Mutations in a minibinder designed against a Rhabdothermincola Rieske protein

The target is a Rieske 2Fe-2S domain-containing protein from Rhabdothermincola.

Target sequence: MGWTPVARSETVEPGAVVEITLDGREVVLWRGRSGVICVMDARCPHQWSPLGAEGRVDGDELVCTAHFWRFDREGCGTKVTVLGRRDPKADIRVHPSRERDGVVEVLLGTAQLEGPPQAEGGVAR

Starting binder sequence: GRSPEEVMRAFMDALRENMQDFEEEFRREAAGKSPEEAMELFMYMMMLFIQQQMPYLMVIIAQ

Predicted starting complex, target first:
């Protein structure tokens, strides 16, 4: 139980959104302008949109293009209106991650500590 | 992996919700404006709205 290598750092270029499966859980790997890796659940908490396909990086936020919810690197969600007002929204789960020796690593919890989330087509936290 | 019907339905549902948000924002921002000013605002917001929808549409079409 510990840091798990999941991708080479070079595969997650700035602006890329890479979807992978870790222990039966879909996640996205991305980095914004800061260059800091971020690992989040792969599904937008709003209507379960797949962020691997519908997510776009803008600055240091991941944008779900279906409804334009944005998530910062801490997973804090907002929606930006057409004229630019930011409204708070639900957060997305962020998984601890780091880069070491050209490899992206994710800190996986043990199954006995986290258990499977209850998925009813809804919200993950 | 979704069927074309599921993709279209997801797009139309998202569009409907985004149009409701657009209408609410327009109503708030147009309050007190002349008809000419409101029309200019509407056209501006519509252009921005279309630009917002294009990336989603392109993703959906590429499915």
């Amino acid at each position: 139980m510990g840091w798990t290598p999941v991708a080479r750092s070079e595969t997650v270029e700035p602006g890329a959104v890479v979807e992978i499966t870790l222990d039966g859980r879909e996640v996205v790997l991305w980095r914004g302008r800061s260059g800091v890796i971020c690992v989040m659940d792969a599904r937008c908490p709003h209507q379960w949109s797949p962020l691997g396909a519908e997510g776009r990086v803008d600055g240091d936020e991941l944008v779900c293009t279906a409804h334009f919810w944005r998530f910062d690197r801490e997973g804090c969600g907002t929606k930006v209106t057409v004229l630019g007002r930011r409204d708070p929204k639900a957060d997305i789960r962020v998984h601890p991650s780091r880069e070491r020796d050209g490899v992206v690593e994710v800190l996986l919890g043990t199954a006995q500590l986290e258990g499977p989330p209850q998925a009813e087509g809804g919200v993950a936290r | 992996g979704r069927s074309p019907e599921e993709v279209m339905r997801a797009f139309m549902d998202a569009l409907r919700e985004n149009m409701q948000d657009f209408e609410e924002e327009f109503r708030r921002e147009a309050a007190g404006k002349s008809p000419e000013e409101a029309m200019e605002l509407f056209m501006y917001m519509m252009m921005l709205f279309i630009q917002q929808q294009m990336p989603y549409l392109m993703v959906i079409i590429a499915q």

All structures and binding outcomes described here are computational predictions, and none has been measured.

The first mutant has histidine in place of Gln52, a residue of the binder's second helix that rests against target Phe68 and Val82. With this mutation, the binder is predicted to hold the target about as firmly, and the starting design remains the current lead. Histidine keeps both contacts, probably because it is similar in size.

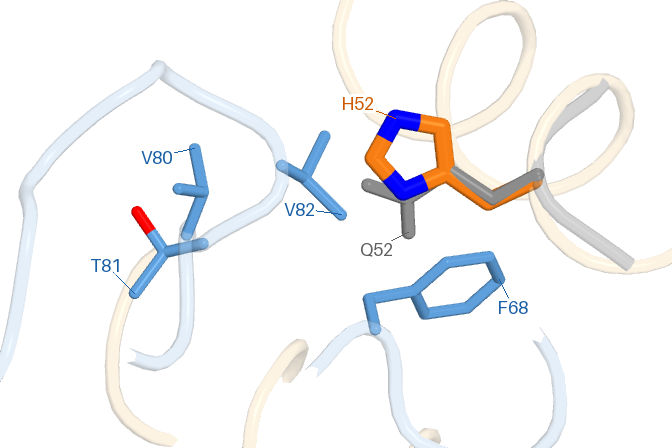
Histidine (orange) in place of binder Gln52 (gray), with target Phe68, Val80, Thr81 and Val82 in blue. These views use one predicted model apiece and draw its polar contacts as dashes; some don't hold up in repeat predictions, and the text doesn't count them.

The next mutant has aspartate in place of both Glu29, which meets target Leu83 from the first helix, and the terminal Gln63, which grazes target Ala53. Owing to these mutations, the modelled complex weakens. No reliable bound structure emerges to show why.

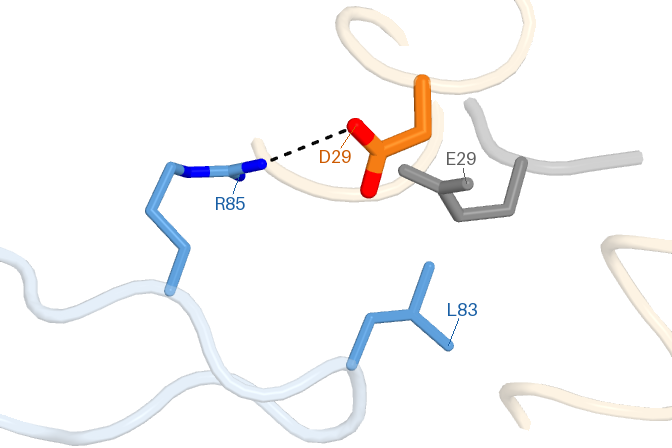
Aspartate in place of binder Glu29, with target Leu83 and Arg85.

Phenylalanine is tried in place of Tyr44, which lies against target Leu83 from the second helix. In the current lead, this mutation seems inconsequential for predicted binding and is not kept. The ring still meets that leucine, suggesting that the hydroxyl adds little.

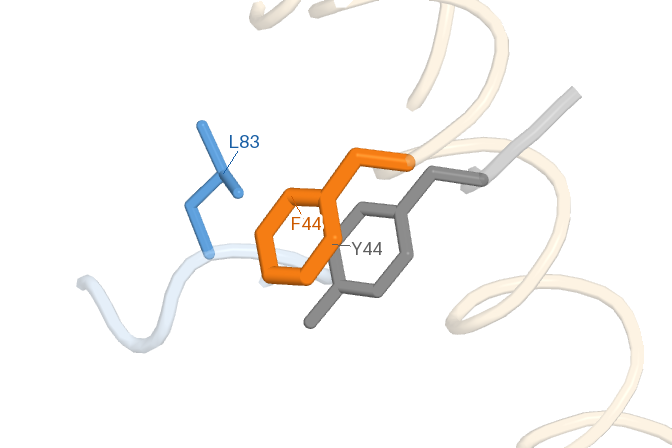
Phenylalanine in place of binder Tyr44, with target Leu83.

A second-helix mutant has lysine in place of Met39, which has no stable target contact, and leucine in place of Ile60, which brushes target Glu54. With both, the binder is predicted to hold the target more firmly and becomes the current lead. Contacts at both positions are unchanged and do not explain the gain.

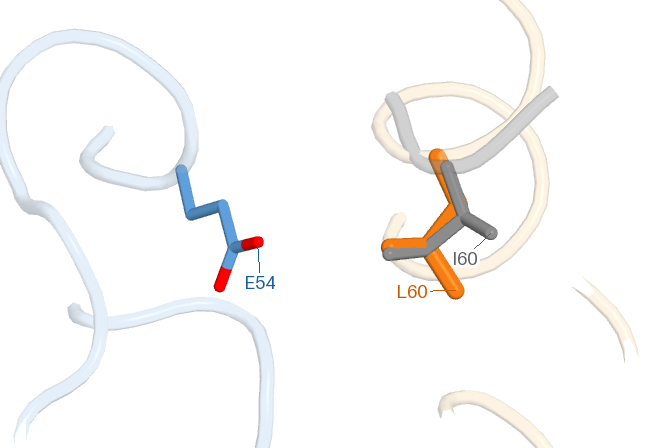
Leucine in place of binder Ile60, with target Glu54.

In the first helix, aspartate is tried in place of Glu17, which hydrogen-bonds to target His46, Gln47 and His67, with tyrosine in place of Glu29, beside target Leu83. The modelled complex stays about as stable as before, and neither mutation is kept. Of those hydrogen bonds, the shorter Asp17 retains only the one to His67, but it also touches target Arg125, while Tyr29 still covers target Leu83. Gains and losses may offset each other.

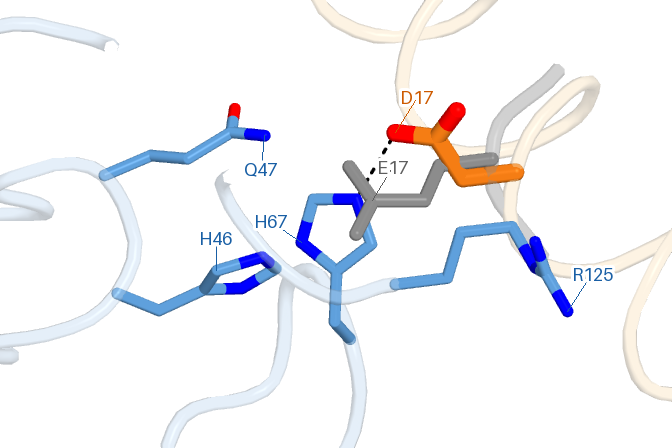
Aspartate in place of binder Glu17, with target His46, Gln47, His67 and Arg125.

Another mutant puts leucine in place of the same hydrogen-bonding Glu17, and valine in place of Phe49, which contacts target Val82 from the second helix. The pair seems highly unfavorable to predicted binding. The binder cannot be placed with confidence, perhaps because leucine's side chain forms no hydrogen bonds and valine offers less hydrophobic surface.

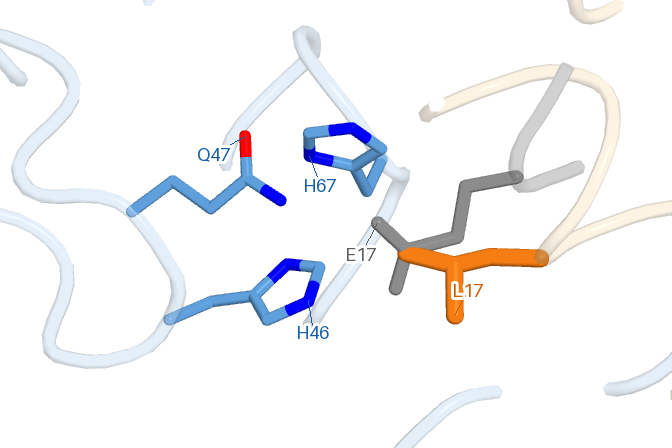
Leucine in place of binder Glu17, with target His46, Gln47 and His67.

Next, the first helix receives aspartate in place of Asn18 and proline in place of Glu25. Asn18 touches target His67 and hydrogen-bonds to target Lys79 and the Ala66 backbone; Glu25 bonds to target Thr81 and the backbone of Val82 and Leu83. With these mutations, the binder is predicted to hold the target far less firmly. No dependable bound arrangement is found. Proline cannot make glutamate's bonds and may distort the helix, although the aspartate could also contribute.

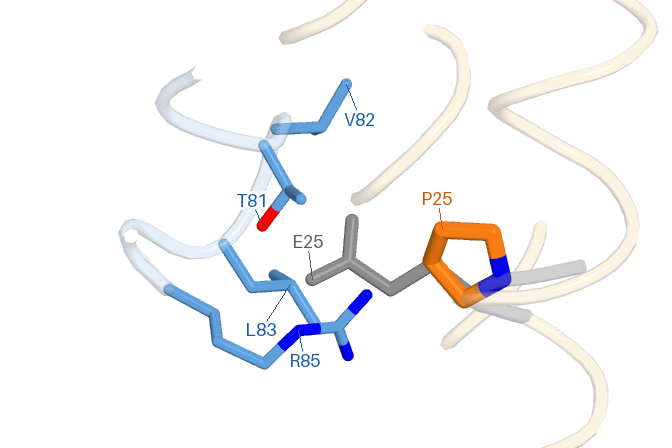
Proline in place of binder Glu25, superposed on the earlier pose, with target Thr81, Val82, Leu83 and Arg85.

Arginine is tried in place of Gly1, at the binder's amino terminus, which makes no lasting target contact. Owing to this mutation, the modelled complex strengthens greatly, and the mutant becomes the current lead. Arg1 has no stable partner either, but binder Asp13 now touches and hydrogen-bonds to target His67, and binder Ala14 meets target Phe68. Binder Glu17 releases target Gln47, and binder Asn18 releases target Ala66 and His67. The benefit may come from this reseating of the first helix, though how arginine brings it about is unclear.

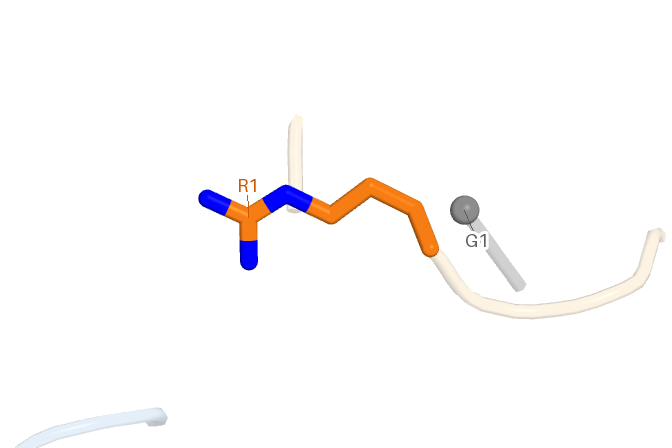
Arginine in place of binder Gly1, with the earlier binder superposed on the new pose.

The following mutant has leucine in place of Phe22, a first-helix neighbor of target Val82, and methionine in place of Gln63, which now touches target Arg56 and hydrogen-bonds to target Thr65. In the current lead, the pair seems strongly unfavorable to predicted binding. Leu22 keeps its contact, but Met63 has no steady partner, and binder Asp13 and Ala14 lose their new contacts. Both the freed terminus and the shifted helix may matter.

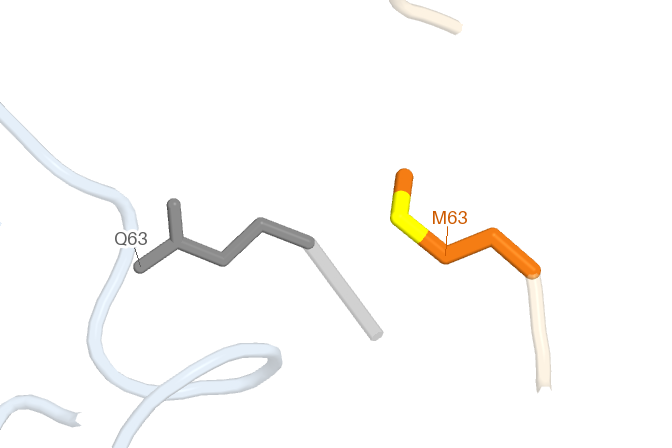
Methionine in place of binder Gln63, with the earlier binder superposed on the new pose.

Methionine is tried in place of Arg2, a loop residue salt-bridged to target Glu54, together with threonine in place of Val59, which meets target Thr65 from the second helix. With both, the binder is expected to hold the target much less firmly. The salt bridge disappears, Thr59 lies against target Glu54, and the binder's Asp13 and Ala14 contacts are lost. The charge pair plausibly helps position the binder, but its role is not isolated.

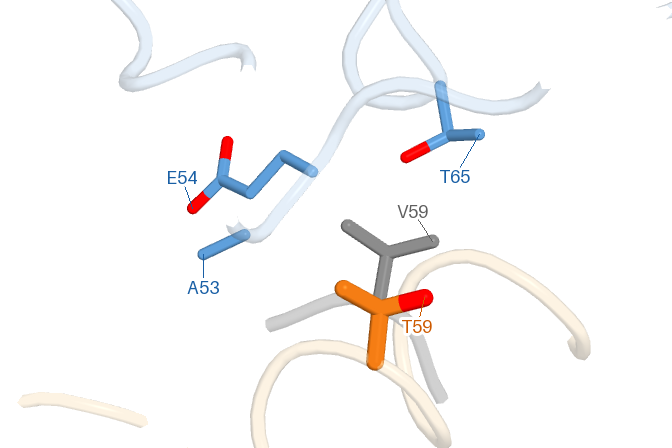
Threonine in place of binder Val59, overlaid in the new pose, with target Ala53, Glu54 and Thr65.

A single mutant has glutamate in place of Arg28, which sits in the first helix near the similarly charged target Arg85. Owing to this mutation, the modelled complex weakens sharply. Glu28 does form a salt bridge with that arginine, but binder Asp13 leaves target His67 and binder Ala14 leaves target Phe68. The local attraction may draw the binder into a poorer overall fit.

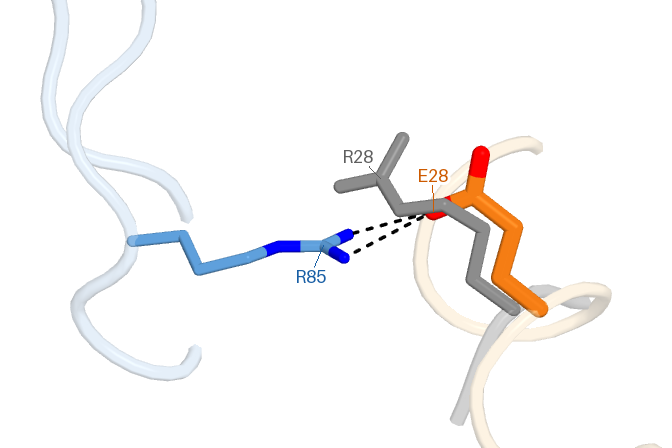
Glutamate in place of binder Arg28, overlaid in the new pose, with target Arg85.

Aspartate is now tested alone in place of Glu29, which touches target Leu83 and pairs with target Arg85. It seems that this mutation is very unfavorable to predicted binding. Asp29 keeps both interactions, but binder Ala14 and Asn18 return to target His67 as binder Asp13 leaves it. Reaching the same partners with a shorter acid may pull the helix back toward its earlier seating.

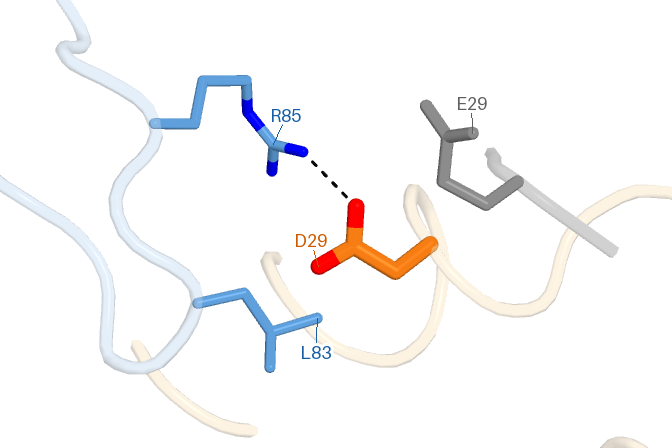
Aspartate in place of binder Glu29, with target Leu83 and Arg85.

Tryptophan in place of Glu17 is combined with methionine in place of Gln63. Glu17 now hydrogen-bonds to target His46 and Trp69, touches target His67 and pairs with target Lys79, while Gln63 engages target Arg56 and Thr65. With these mutations, the binder is predicted to hold the target less firmly. Trp17 spreads over target His46, Gln47, His67 and Arg125, and Met63 meets target Glu54 and Thr65, but this packing apparently fails to replace the polar bonds.

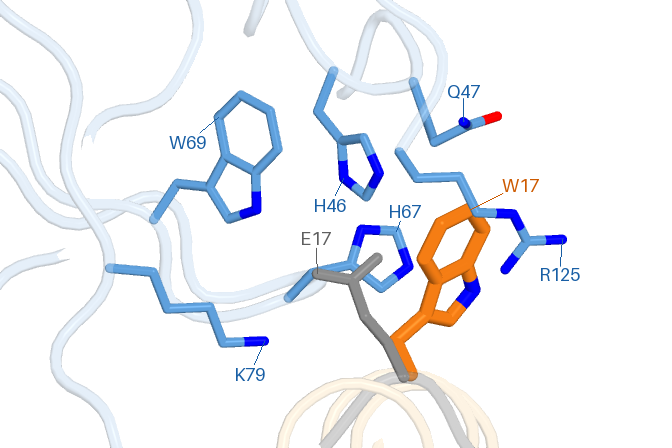
Tryptophan in place of binder Glu17, with target His46, Gln47, His67, Trp69, Lys79 and Arg125.

Methionine is tried in place of Leu48, which presses against target Val82 from the second helix. Owing to this mutation, the computed complex weakens greatly. Met48 only grazes the valine, and the first helix reverts toward its earlier contacts. Branched leucine probably fits here more snugly than flexible methionine.

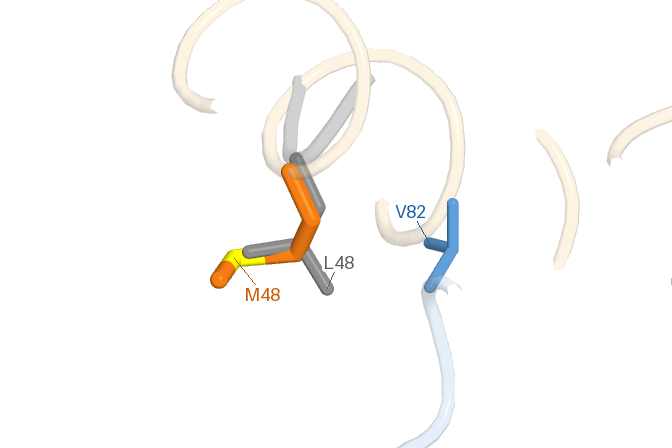
Methionine in place of binder Leu48, overlaid in the new pose, with target Val82.

Another mutant has tryptophan in place of Gln63, the partner of target Arg56 and Thr65. In the current lead, this seems highly unfavorable to predicted binding. Trp63 finds no stable contact, the packing of binder Asp13 and Ala14 is lost, and binder Gln52 no longer bonds to the target Val80 backbone. The bulky ring likely cannot reproduce glutamine's polar attachment.

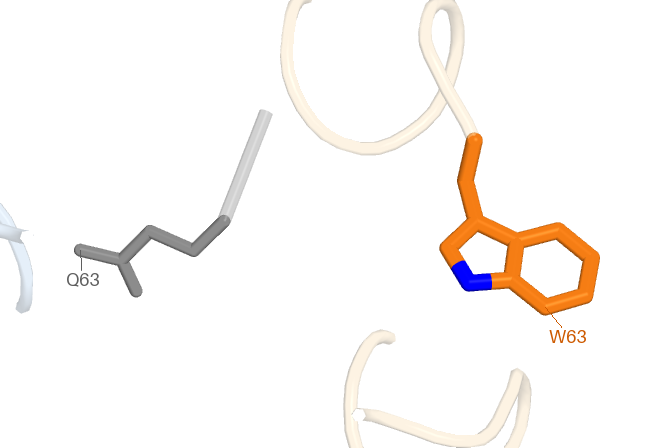
Tryptophan in place of binder Gln63, with the earlier binder superposed on the new pose.

Next come tryptophan in place of Asn18, which hydrogen-bonds to target Lys79, and valine in place of Tyr56, which meets target Phe68 from the second helix. With both, the binder is predicted to hold the target far less firmly. No trustworthy bound structure results, so crowding at binder position 18 and lost reach at 56 are only possible explanations.

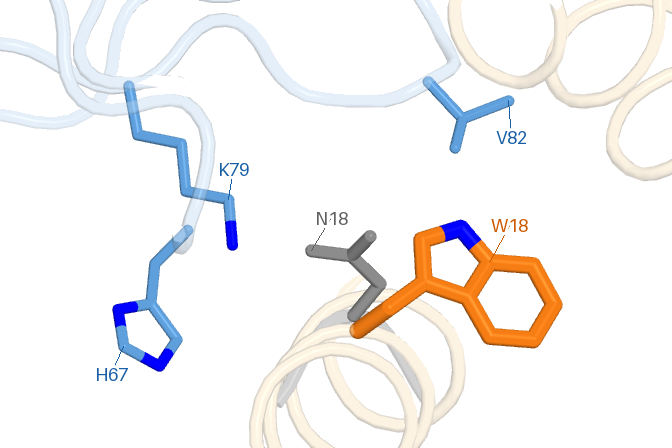
Tryptophan in place of binder Asn18, with target His67, Lys79 and Val82.

Glycine in place of Glu23, a first-helix residue without a regular target partner, is paired with glutamine in place of Tyr56, beside target Phe68. Owing to these mutations, the modelled complex strengthens, and the mutant becomes the current lead. Gln56 still meets that phenylalanine, so an aromatic ring appears unnecessary there. Binder Gln52 loses its bond to the target Val80 backbone, and the contacts leave the gain unexplained.

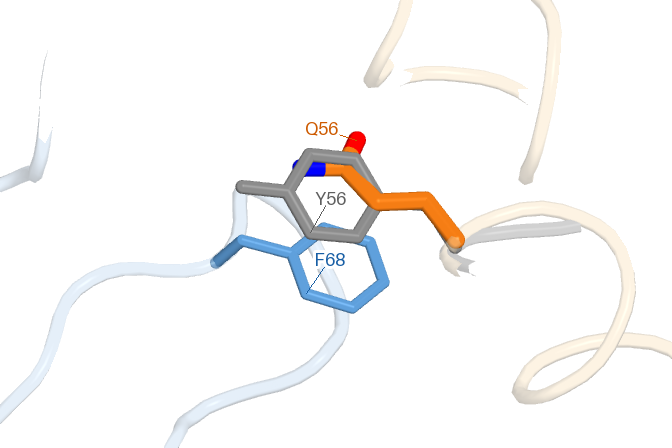
Glutamine in place of binder Tyr56, with target Phe68.

Leucine is tried in place of Phe49, against target Val82, with phenylalanine in place of Gln56, against target Phe68. The combination seems strongly unfavorable to predicted binding. Leu49 keeps its partner, but Phe56 moves to target Thr65 and Ala66, and the binder's Asp13 and Ala14 contacts disappear. Either mutation could be displacing the binder.

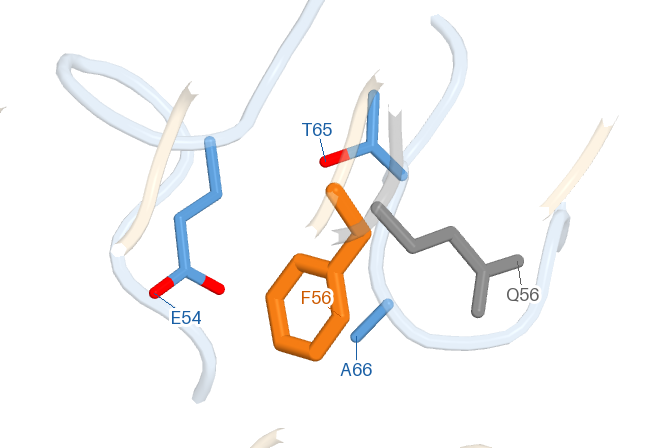
Phenylalanine in place of binder Gln56, overlaid in the new pose, with target Glu54, Thr65 and Ala66.

Histidine is tried in place of Glu17, which engages target His46, His67, Trp69 and Lys79, with arginine in place of Gln56, beside target Phe68. With these mutations, the binder is expected to hold the target less firmly. The new arginine keeps its position's contact, but His17 only rests on target His67, and binder Tyr44 and Val59 release target Leu83 and Phe68, respectively. New bonds from binder Gln52 to the target backbone apparently do not compensate for these losses.

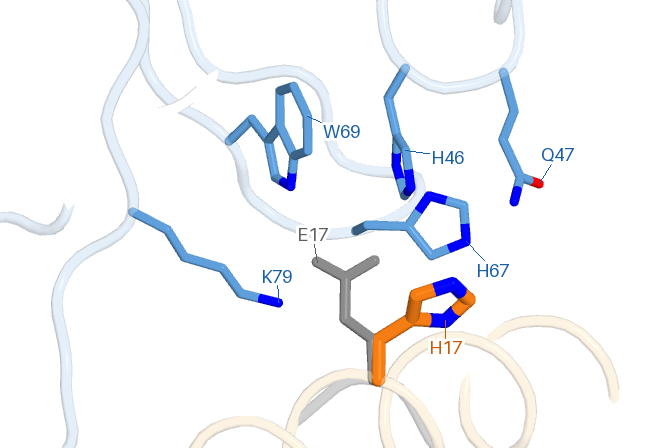
Histidine in place of binder Glu17, with target His46, Gln47, His67, Trp69 and Lys79.

The best design carries arginine in place of Gly1, glycine in place of Glu23, lysine in place of Met39, glutamine in place of Tyr56 and leucine in place of Ile60. Its interface is modelled with confidence, and its predicted binding is far better than that of the starting design.

Final binder sequence: RRSPEEVMRAFMDALRENMQDFGEEFRREAAGKSPEEAKELFMYMMMLFIQQQMPQLMVLIAQ

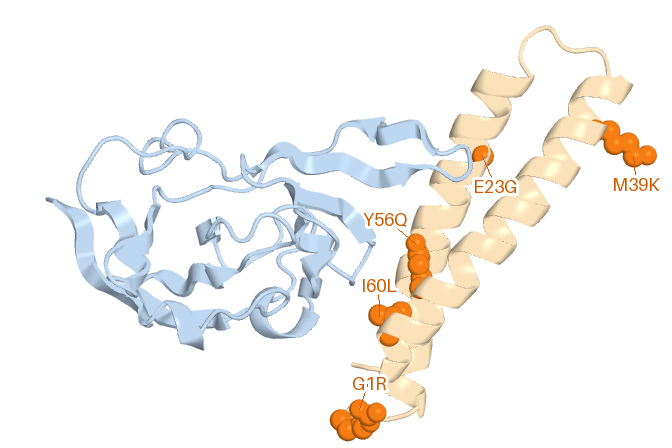
The final complex, with the target in pale blue, the binder in pale orange and the mutated side chains as orange spheres.

The predictions favor a largely polar first helix. On the binder, this means Asp13 at target His67, a small Ala14 at target Phe68, Glu17 reaching target His46, Trp69 and Lys79, Asn18 and Asp21 at that same lysine, and Glu25 bonding along target Thr81 to Leu83. On the second helix, they favor hydrophobic Leu48 and Phe49 over target Val82, and an aromatic residue 44 with Met45 over target Leu83, while binder Gln56, Val59 and Leu60 surround target Phe68. At the binder's ends, they favor Arg1, which appears to act indirectly, Arg2 paired with target Glu54, and Gln63 hydrogen-bonded to target Thr65.

The predictions disfavor glutamate at binder position 28, aspartate at 29, methionine at 48 and tryptophan at 63. Less certainly, because they occur only in double mutants, they disfavor proline at 25, smaller side chains at 49, and leucine, tryptophan or histidine at 17. Many of the large predicted losses coincide with the first helix shifting on target His67 and Phe68, so preserving its seating appears to matter more than adding a local contact.